# Designing a minibinder against RecX

The target is the regulatory protein RecX from Pseudomonadota.

Target sequence: MSKMTQSKKPSNSQADNVNRCLKTAIDLLSRREHSRLELRRKLQLKPYAEGVDLEPLLDQLAEANYQSEERYAESFVRSRILKGQGELKIRSQLLQRGISQRLAETAIREAEVNWWDLAETQRAKRFGEAYPKARDEQARQSRFLLSRGFPSHIVREVTQS

Starting binder sequence: MDYEKIFEELAKKDPDELEFALDDVVNELALNPGLAGEILRAFYEVVKKLDEKERERLIREMAKELADDDPDHLEIWKKIVSQ

Folding the sequences together gives this model.
């Protein structure tokens, strides 16, 4: 008689878990844009996501325009430009987050960034206004800008004549 | 990956390099959210060795980045810092 438990019978606990995943996803999206891949990874860590097929939920969020790869890519580019990242690093990180190469290139192009101005701002902020004249100093500043993800032609224009 | 060693090398170079590394930390959290505690603790172990002005600035900036990322990660950070 004492062996009867609710866990031995089917329940609506799967529907409850799907709803908890949906609520969690909407909360995450209310704070900022997410790529589909980023959102999936965060949801997969929740205990209530165990056994839940997340793909229909992610499809639903995209179809309802709660989640958008295009808005994510645009927001990501804008955020990283404000932090002084160069085009190559921004592109690489978008790809790692599941954004297609085509969409990443579109988002970067549409941001209409003056990469020379951004690179020069970062150079001056780090090293001071004076342009480097000695080759050793030019190399030092070039390595910094390359590490920030600026393409080599921009780095040369900013650090060398 | 030895996150603490990576952050230590950046900090030895210049504490301002750690501020630029905040974007890399957030990117790593996005790629490996299950490692958030390890990554954030490693970052804090390096930050807490800095002088007070730089330490307070980086703690504040990390909290800002995490507030936009995931409330669970912000709570992890707050617990790490408050120890």
């Amino acid at each position: 008689m004492s062996k009867m438990t609710q866990s031995k019978k089917p329940s609506n606990s799967q529907a409850d878990n799907v709803n908890r995943c949906l609520k969690t996803a909407i909360d995450l999206l209310s704070r900022r844009e997410h790529s589909r891949l980023e959102l999936r990874r965060k949801l997969q860590l929740k205990p209530y996501a165990e056994g839940v097929d997340l793909e229909p939920l992610l499809d639903q969020l995209a179809e309802a325009n709660y989640q958008s790869e295009e808005r994510y890519a645009e927001s990501f580019v804008r955020s990283r430009i404000l932090k002084g990242q160069g085009e190559l690093k921004i592109r690489s990180q978008l790809l790692q987050r599941g954004i297609s190469q085509r969409l990443a290139e579109t988002a970067i192009r549409e941001a209409e960034v003056n990469w020379w101005d951004l690179a020069e701002t970062q150079r001056a902020k780090r090293f001071g206004e004076a342009y480097p004249k000695a080759r050793d100093e030019q190399a030092r500043q070039s390595r910094f800008l390359l590490s920030r993800g600026f393409p080599s032609h921009i780095v040369r224009e900013v650090t060398q004549s | 990956m030895d996150y603490e060693k990576i952050f230590e090398e950046l900090a030895k170079k210049d504490p301002d390099e750690l501020e630029f590394a905040l974007d890399d930390v957030v990117n790593e959290l996005a790629l490996n959210p299950g490692l958030a505690g390890e990554i954030l603790r490693a970052f804090y172990e390096v930050v807490k060795k800095l002088d007070e002005k730089e330490r307070e600035r980086l703690i504040r900036e990390m909290a800002k980045e995490l507030a936009d990322d995931d409330p669970d990660h912000l709570e992890i950070w707050k617990k790490i810092v408050s120890q």

All structures and binding effects below are computed predictions, plausible estimates that have not been measured.

## Candidate 1: L31V/D70V

In the starting binder, Leu31 of helix 2 rests against the target's Gln96, and the loop residue Asp70 against its Leu28. With valine at both positions, the binder is predicted to bind more tightly and becomes the template for further replacements.

Val31 contacts Gln96 and Arg97 and makes a backbone hydrogen bond with target Arg41, while Val70 has no lasting partner. The binder also shifts: its Asp16 pairs with Arg126, its Glu17 moves from Arg126 to Arg143, and its Asp69 gains a backbone hydrogen bond with Arg32. This new seating may explain the gain, although neither replacement can be credited alone.

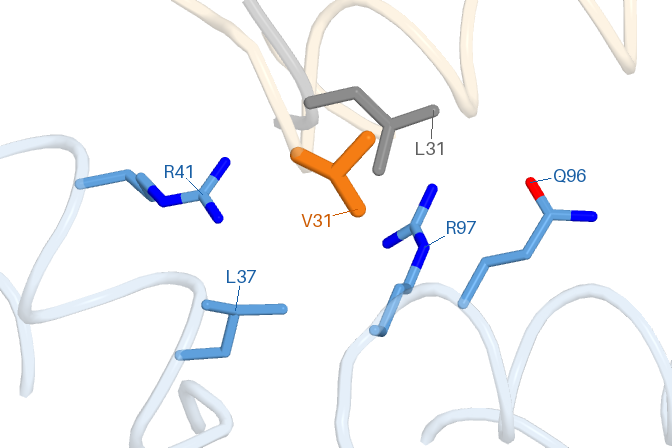
L31V near Arg41, Gln96 and Arg97, with the old side chain gray, the new one orange and target residues blue. In every panel, a dashed line is a polar contact in that particular model; the text goes by what most predictions agree on, which may be fewer bonds.

## Candidate 2: N27R/V31I

Asn27, in helix 2, lies against target Gln93 and hydrogen-bonds to Gln96 and Arg97, which Val31 also touches. The candidate is predicted to bind far more weakly than the template.

No reliable binding arrangement emerges. Arginine would bring positive charge toward Arg97, and isoleucine might crowd the space that valine fits.

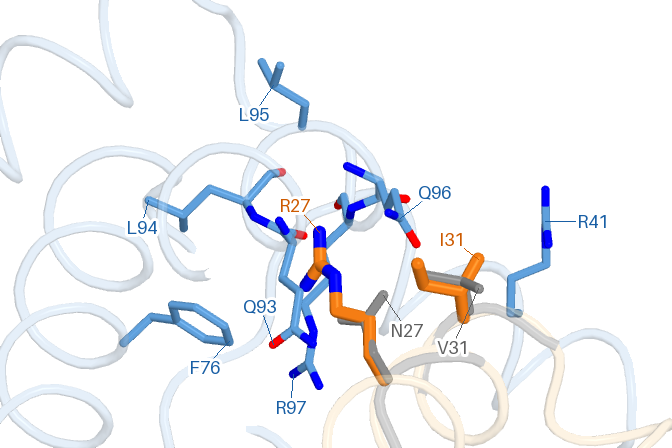
N27R/V31I laid onto the template's pose, near target Arg41, Gln93, Gln96 and Arg97.

## Candidate 3: D69Y/D72I

Asp69, in helix 4, forms salt bridges with the target's Arg80 and Arg97; Asp72, in helix 5, pairs with its Lys42. Replacing both gives much weaker predicted binding.

The binder's placement becomes uncertain, plausibly because uncharged tyrosine and isoleucine cannot replace carboxylates on this basic surface.

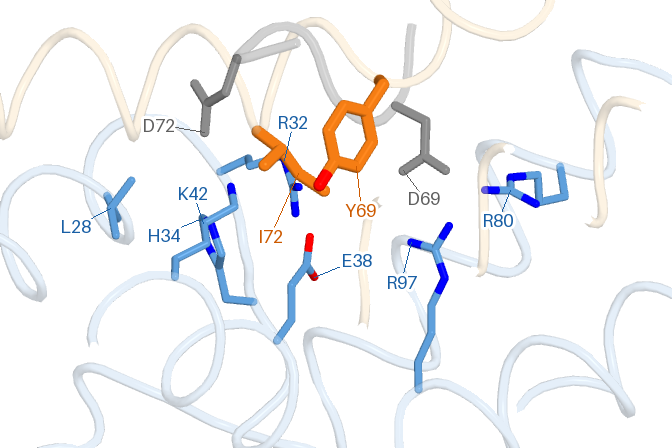
D69Y/D72I superimposed on the template's pose, with target Arg32, Lys42, Arg80 and Arg97.

## Candidate 4: D14E/D24Y

The loop residue Asp14 has no persistent target contact, whereas Asp24 in helix 2 pairs with target Lys89. This candidate is predicted to bind more weakly.

Glu14 only grazes Arg140 and Arg143, and Tyr24 finds no stable partner. The binder's Glu17, Asp69 and Asp72 each lose a salt bridge too. Leaving Lys89 without its partner may contribute.

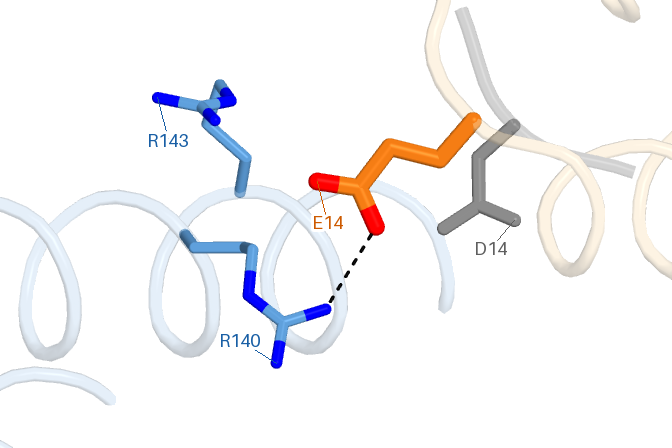
D14E near target Arg140 and Arg143, with the template laid onto the new pose.

## Candidate 5: D14N/D23A

Asp14 changes again, now with Asp23 of helix 2, which hydrogen-bonds to target Gln85 and makes a backbone hydrogen bond with Gln93. Predicted binding weakens.

Asn14 brushes Arg143. Ala23 keeps the backbone bond, but its methyl group cannot hydrogen-bond to Gln85. That loss, or the reduced negative charge facing a basic target, could be responsible.

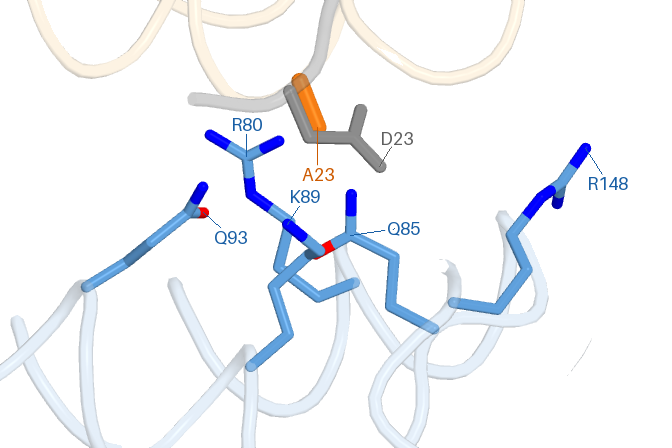
D23A among target Arg80, Gln85, Lys89 and Gln93.

## Candidate 6: A30S/E65Y

Ala30, in helix 2, lightly touches target Glu38 and Arg97, and Glu65 in helix 4 pairs with Lys83. The resulting binder is expected to bind far more weakly.

Ser30 hydrogen-bonds to Arg97, and Tyr65 lies against Lys83 without balancing its charge. Binder Asp69 gains Lys83 but loses Arg97, suggesting that the new contacts disrupt a better network of charges.

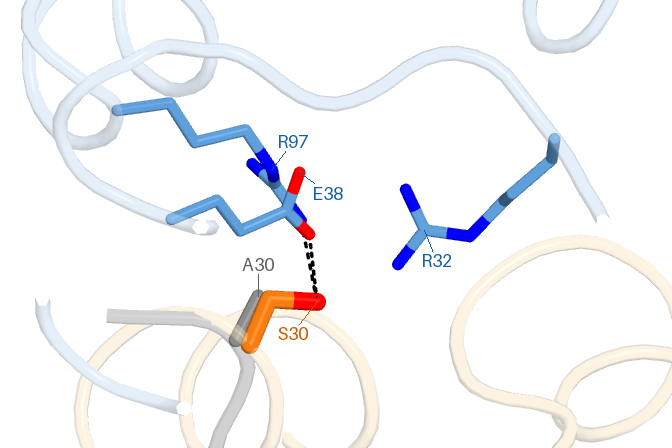
A30S beside target Arg32, Glu38 and Arg97.

## Candidate 7: V26R/A30Y

Val26, in helix 2, makes only glancing contact with target Arg97, as does Ala30. Enlarging both is predicted to weaken binding greatly.

Tyr30 presses against Glu38 and Arg97 and makes a backbone hydrogen bond with Arg41, but Arg26 sits near the target's Arg80, Lys83 and Arg97. Repulsion is a likely cost, and binder Asp72 also loses Lys42.

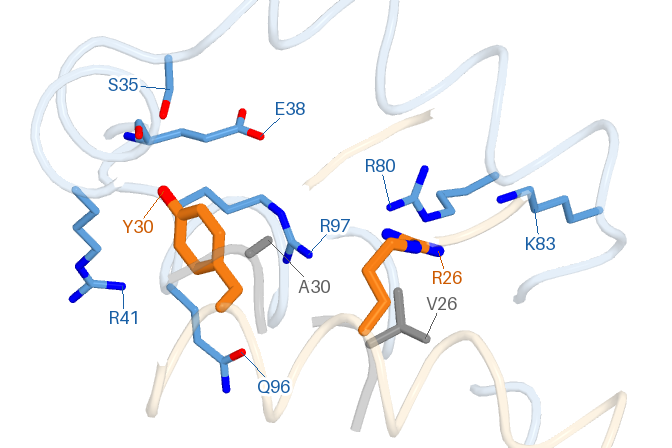
V26R/A30Y with target Glu38, Arg41, Arg80, Lys83 and Arg97.

## Candidate 8: A30L/D69W

Here leucine replaces the lightly contacting Ala30, and tryptophan replaces Asp69, the partner of target Arg80 and Arg97. The prediction is for much weaker binding.

The complex has no dependable modelled arrangement. Lost charge pairing and added bulk near Arg97 are both possible causes.

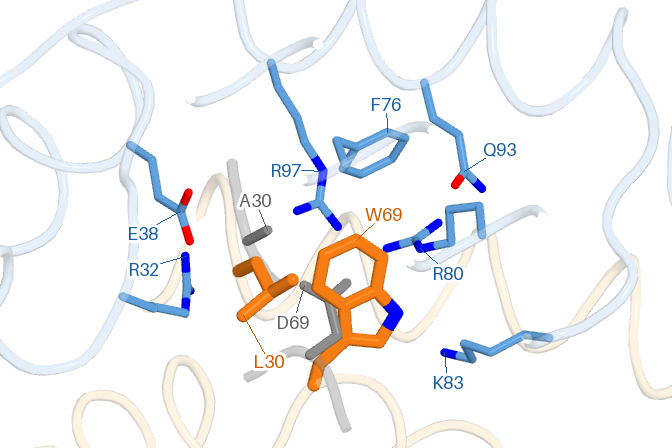
A30L/D69W laid onto the template's pose, near target Arg32, Glu38, Arg80 and Arg97.

## Candidate 9: N27S/N32R

Asn27 hydrogen-bonds to the target's Gln96 and Arg97, and the loop residue Asn32 to its Arg41. Compared with the template, this candidate is predicted to bind far more weakly.

The shorter Ser27 keeps Gln93 and Arg97 but loses Gln96. Arg32 of the binder makes no lasting contact, perhaps because Arg41 repels it.

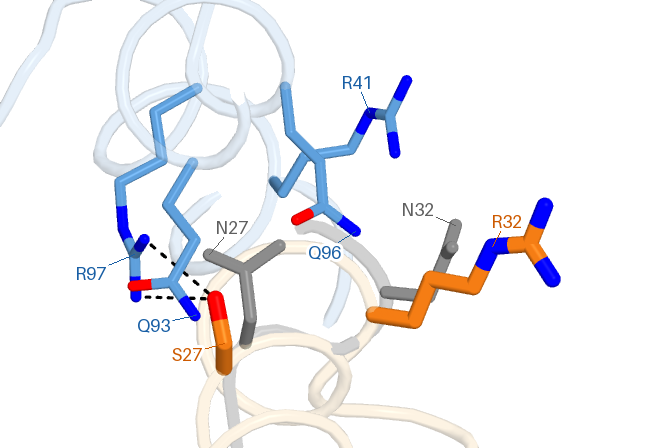
N27S/N32R near target Arg41, Gln93, Gln96 and Arg97.

## Candidate 10: D69E

Glutamate keeps the charge of Asp69, which bridges target Arg80 and Arg97, and adds a methylene group. Predicted binding falls sharply.

Glu69 loses those salt bridges and lies near the target's similarly charged Glu38, with a backbone hydrogen bond to Lys42. Because this replacement stands alone, it indicates that charge is not enough here: side-chain length appears to matter too.

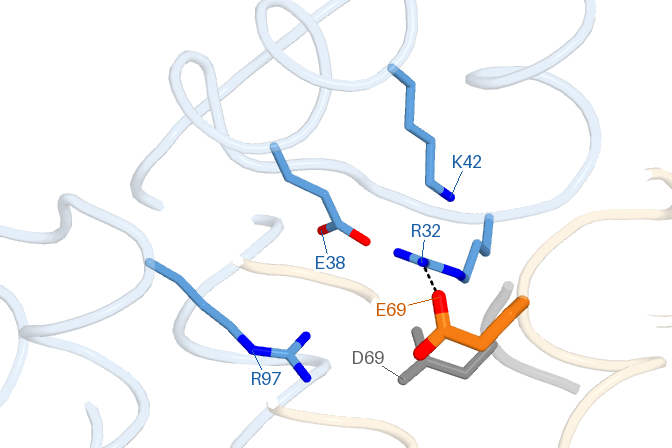
D69E with target Arg32, Glu38, Lys42 and Arg97, the template overlaid on the new pose.

## Candidate 11: E19D/D68E

Glu19, in helix 2, pairs with target Arg126, while Asp68 in helix 4 just reaches Lys83. With their side chains exchanged, the binder is predicted to bind much more weakly.

Asp19 has no steady partner, probably because it is too short to reach Arg126. Glu68 merely skims target Arg32, and binder Glu17 loses Arg143.

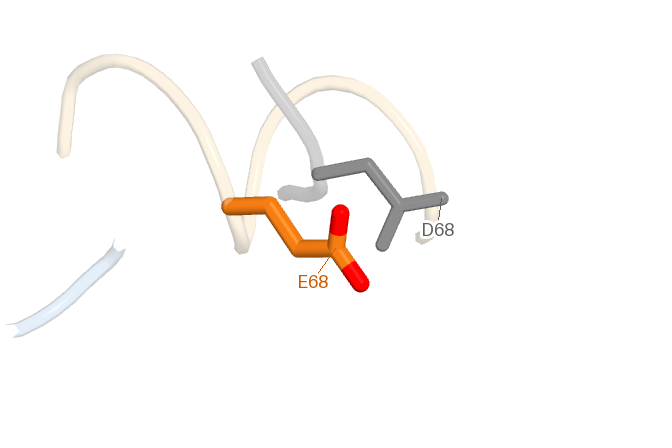
D68E with the template laid onto the new pose and no target residue close enough to draw.

## Candidate 12: D69N

Asparagine preserves the approximate shape of Asp69 but removes the charge that pairs with target Arg80 and Arg97. Far weaker binding is predicted.

The binder can no longer be placed with confidence. Taken with D69E, this suggests that position 69 needs both the charge and the short reach of aspartate.

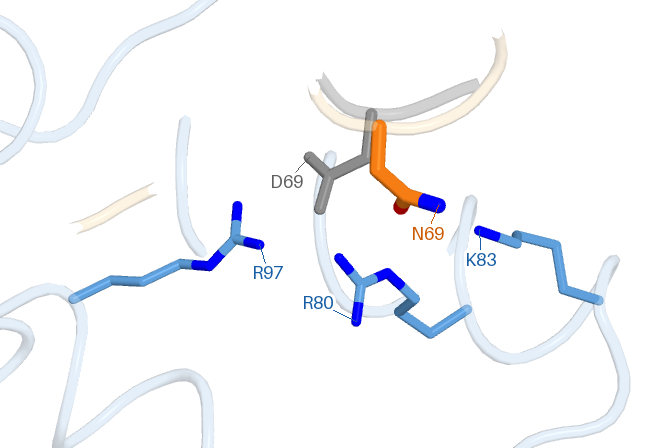
D69N superimposed on the template's pose, beside target Arg80, Lys83 and Arg97.

## Candidate 13: N27D/N32Q

The hydrogen-bonding partners of target Gln96, Arg97 and Arg41 change again, with Asn27 becoming acidic and Asn32 longer. This pair is predicted to make binding much weaker.

Asp27 forms salt bridges with Arg80 and Arg97, but the binder shifts and its Asp69 loses those same partners. Gln32 does not hold Arg41. The added carboxylate may compete with Asp69 for the arginines.

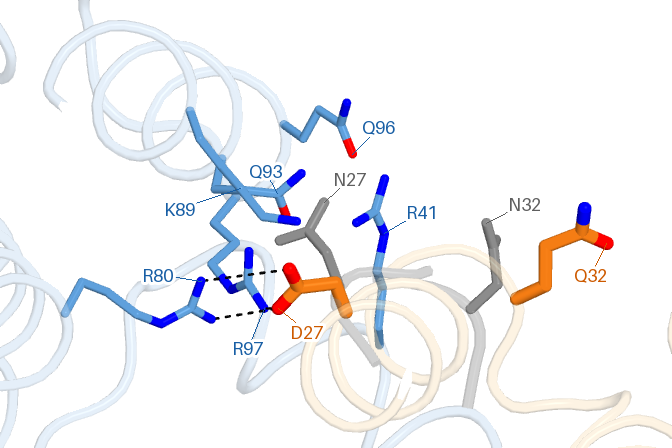
N27D/N32Q among target Arg41, Arg80, Gln93, Gln96 and Arg97.

## Candidate 14: D24N/L29I

In helix 2, Asp24 pairs with target Lys89, and Leu29 has no regular target contact. The candidate is predicted to bind more tightly and becomes the template.

Asn24 hydrogen-bonds to Lys89, while binder Asp23 takes over the salt bridge. Unlike tyrosine, the small amide keeps a polar link to the lysine, which may explain the difference. Ile29 still has no steady target contact, but an effect within the binder cannot be excluded.

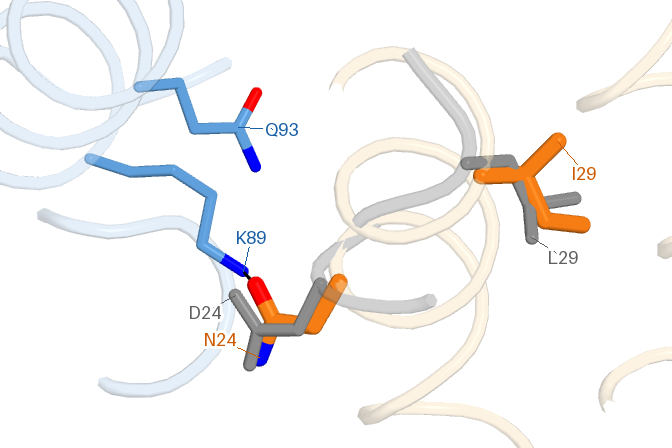
D24N/L29I with target Lys89 and Gln93.

## Candidate 15: D16E

In the current template, Asp16 of helix 2 pairs with target Arg140. Lengthening it to glutamate gives tighter predicted binding, and the replacement is kept.

Glu16 pairs with Arg126 instead, joining binder Glu19. The longer side chain may reach this arginine with better geometry.

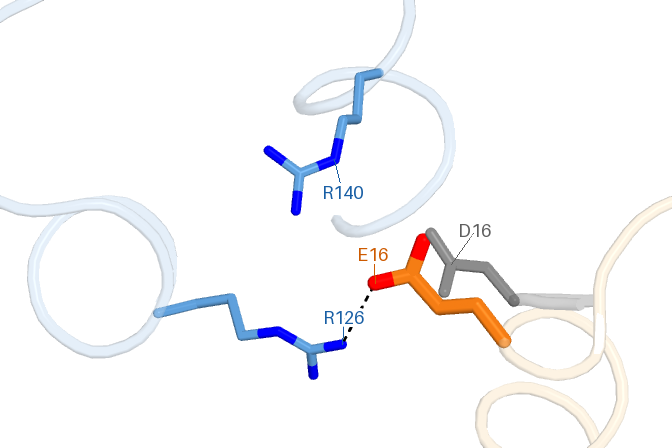
D16E near target Arg126 and Arg140.

## The final design

Candidate 15 is the best design, carrying D16E/D24N/L29I/L31V/D70V. It is predicted to bind far more tightly than the starting binder, with a confidently modelled interface.

Final sequence: MDYEKIFEELAKKDPEELEFALDNVVNEIAVNPGLAGEILRAFYEVVKKLDEKERERLIREMAKELADDVPDHLEIWKKIVSQ

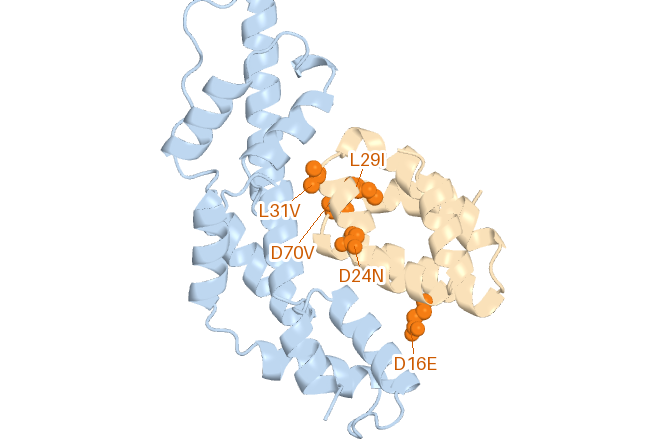
The final complex, with RecX pale blue, the binder pale orange and side chains that differ from the start as orange spheres.

## What RecX wants from a binder

The predictions favor precisely placed acidic side chains against this basic surface. The clearest preference is aspartate at binder position 69, facing target Arg80 and Arg97. Around it, Glu65 and Asp68 pair with the target's Lys83, and Asp72 with its Arg31 and Lys42. Glutamates at binder positions 16 and 19 reach Arg126.

Along helix 2, small polar side chains are favored: Asp23 for target Gln85 and Lys89, Asn24 for Lys89 and Gln93, and Asn27 for Gln96 and Arg97. Compact Ala30 and Val31 also appear to suit the site. Binder Phe20, against Phe144 and Ser147, and Pro33, against Arg41, Lys42 and Leu45, provide nonpolar contact, though neither was varied.

The predictions argue against arginine at binder positions 26, 27 or 32, bulky groups in place of the interface acids or Ala30, and an extra acid at 27. These warnings rest mostly on paired replacements and are less certain than the preference at position 69, where even glutamate or asparagine greatly weakens predicted binding.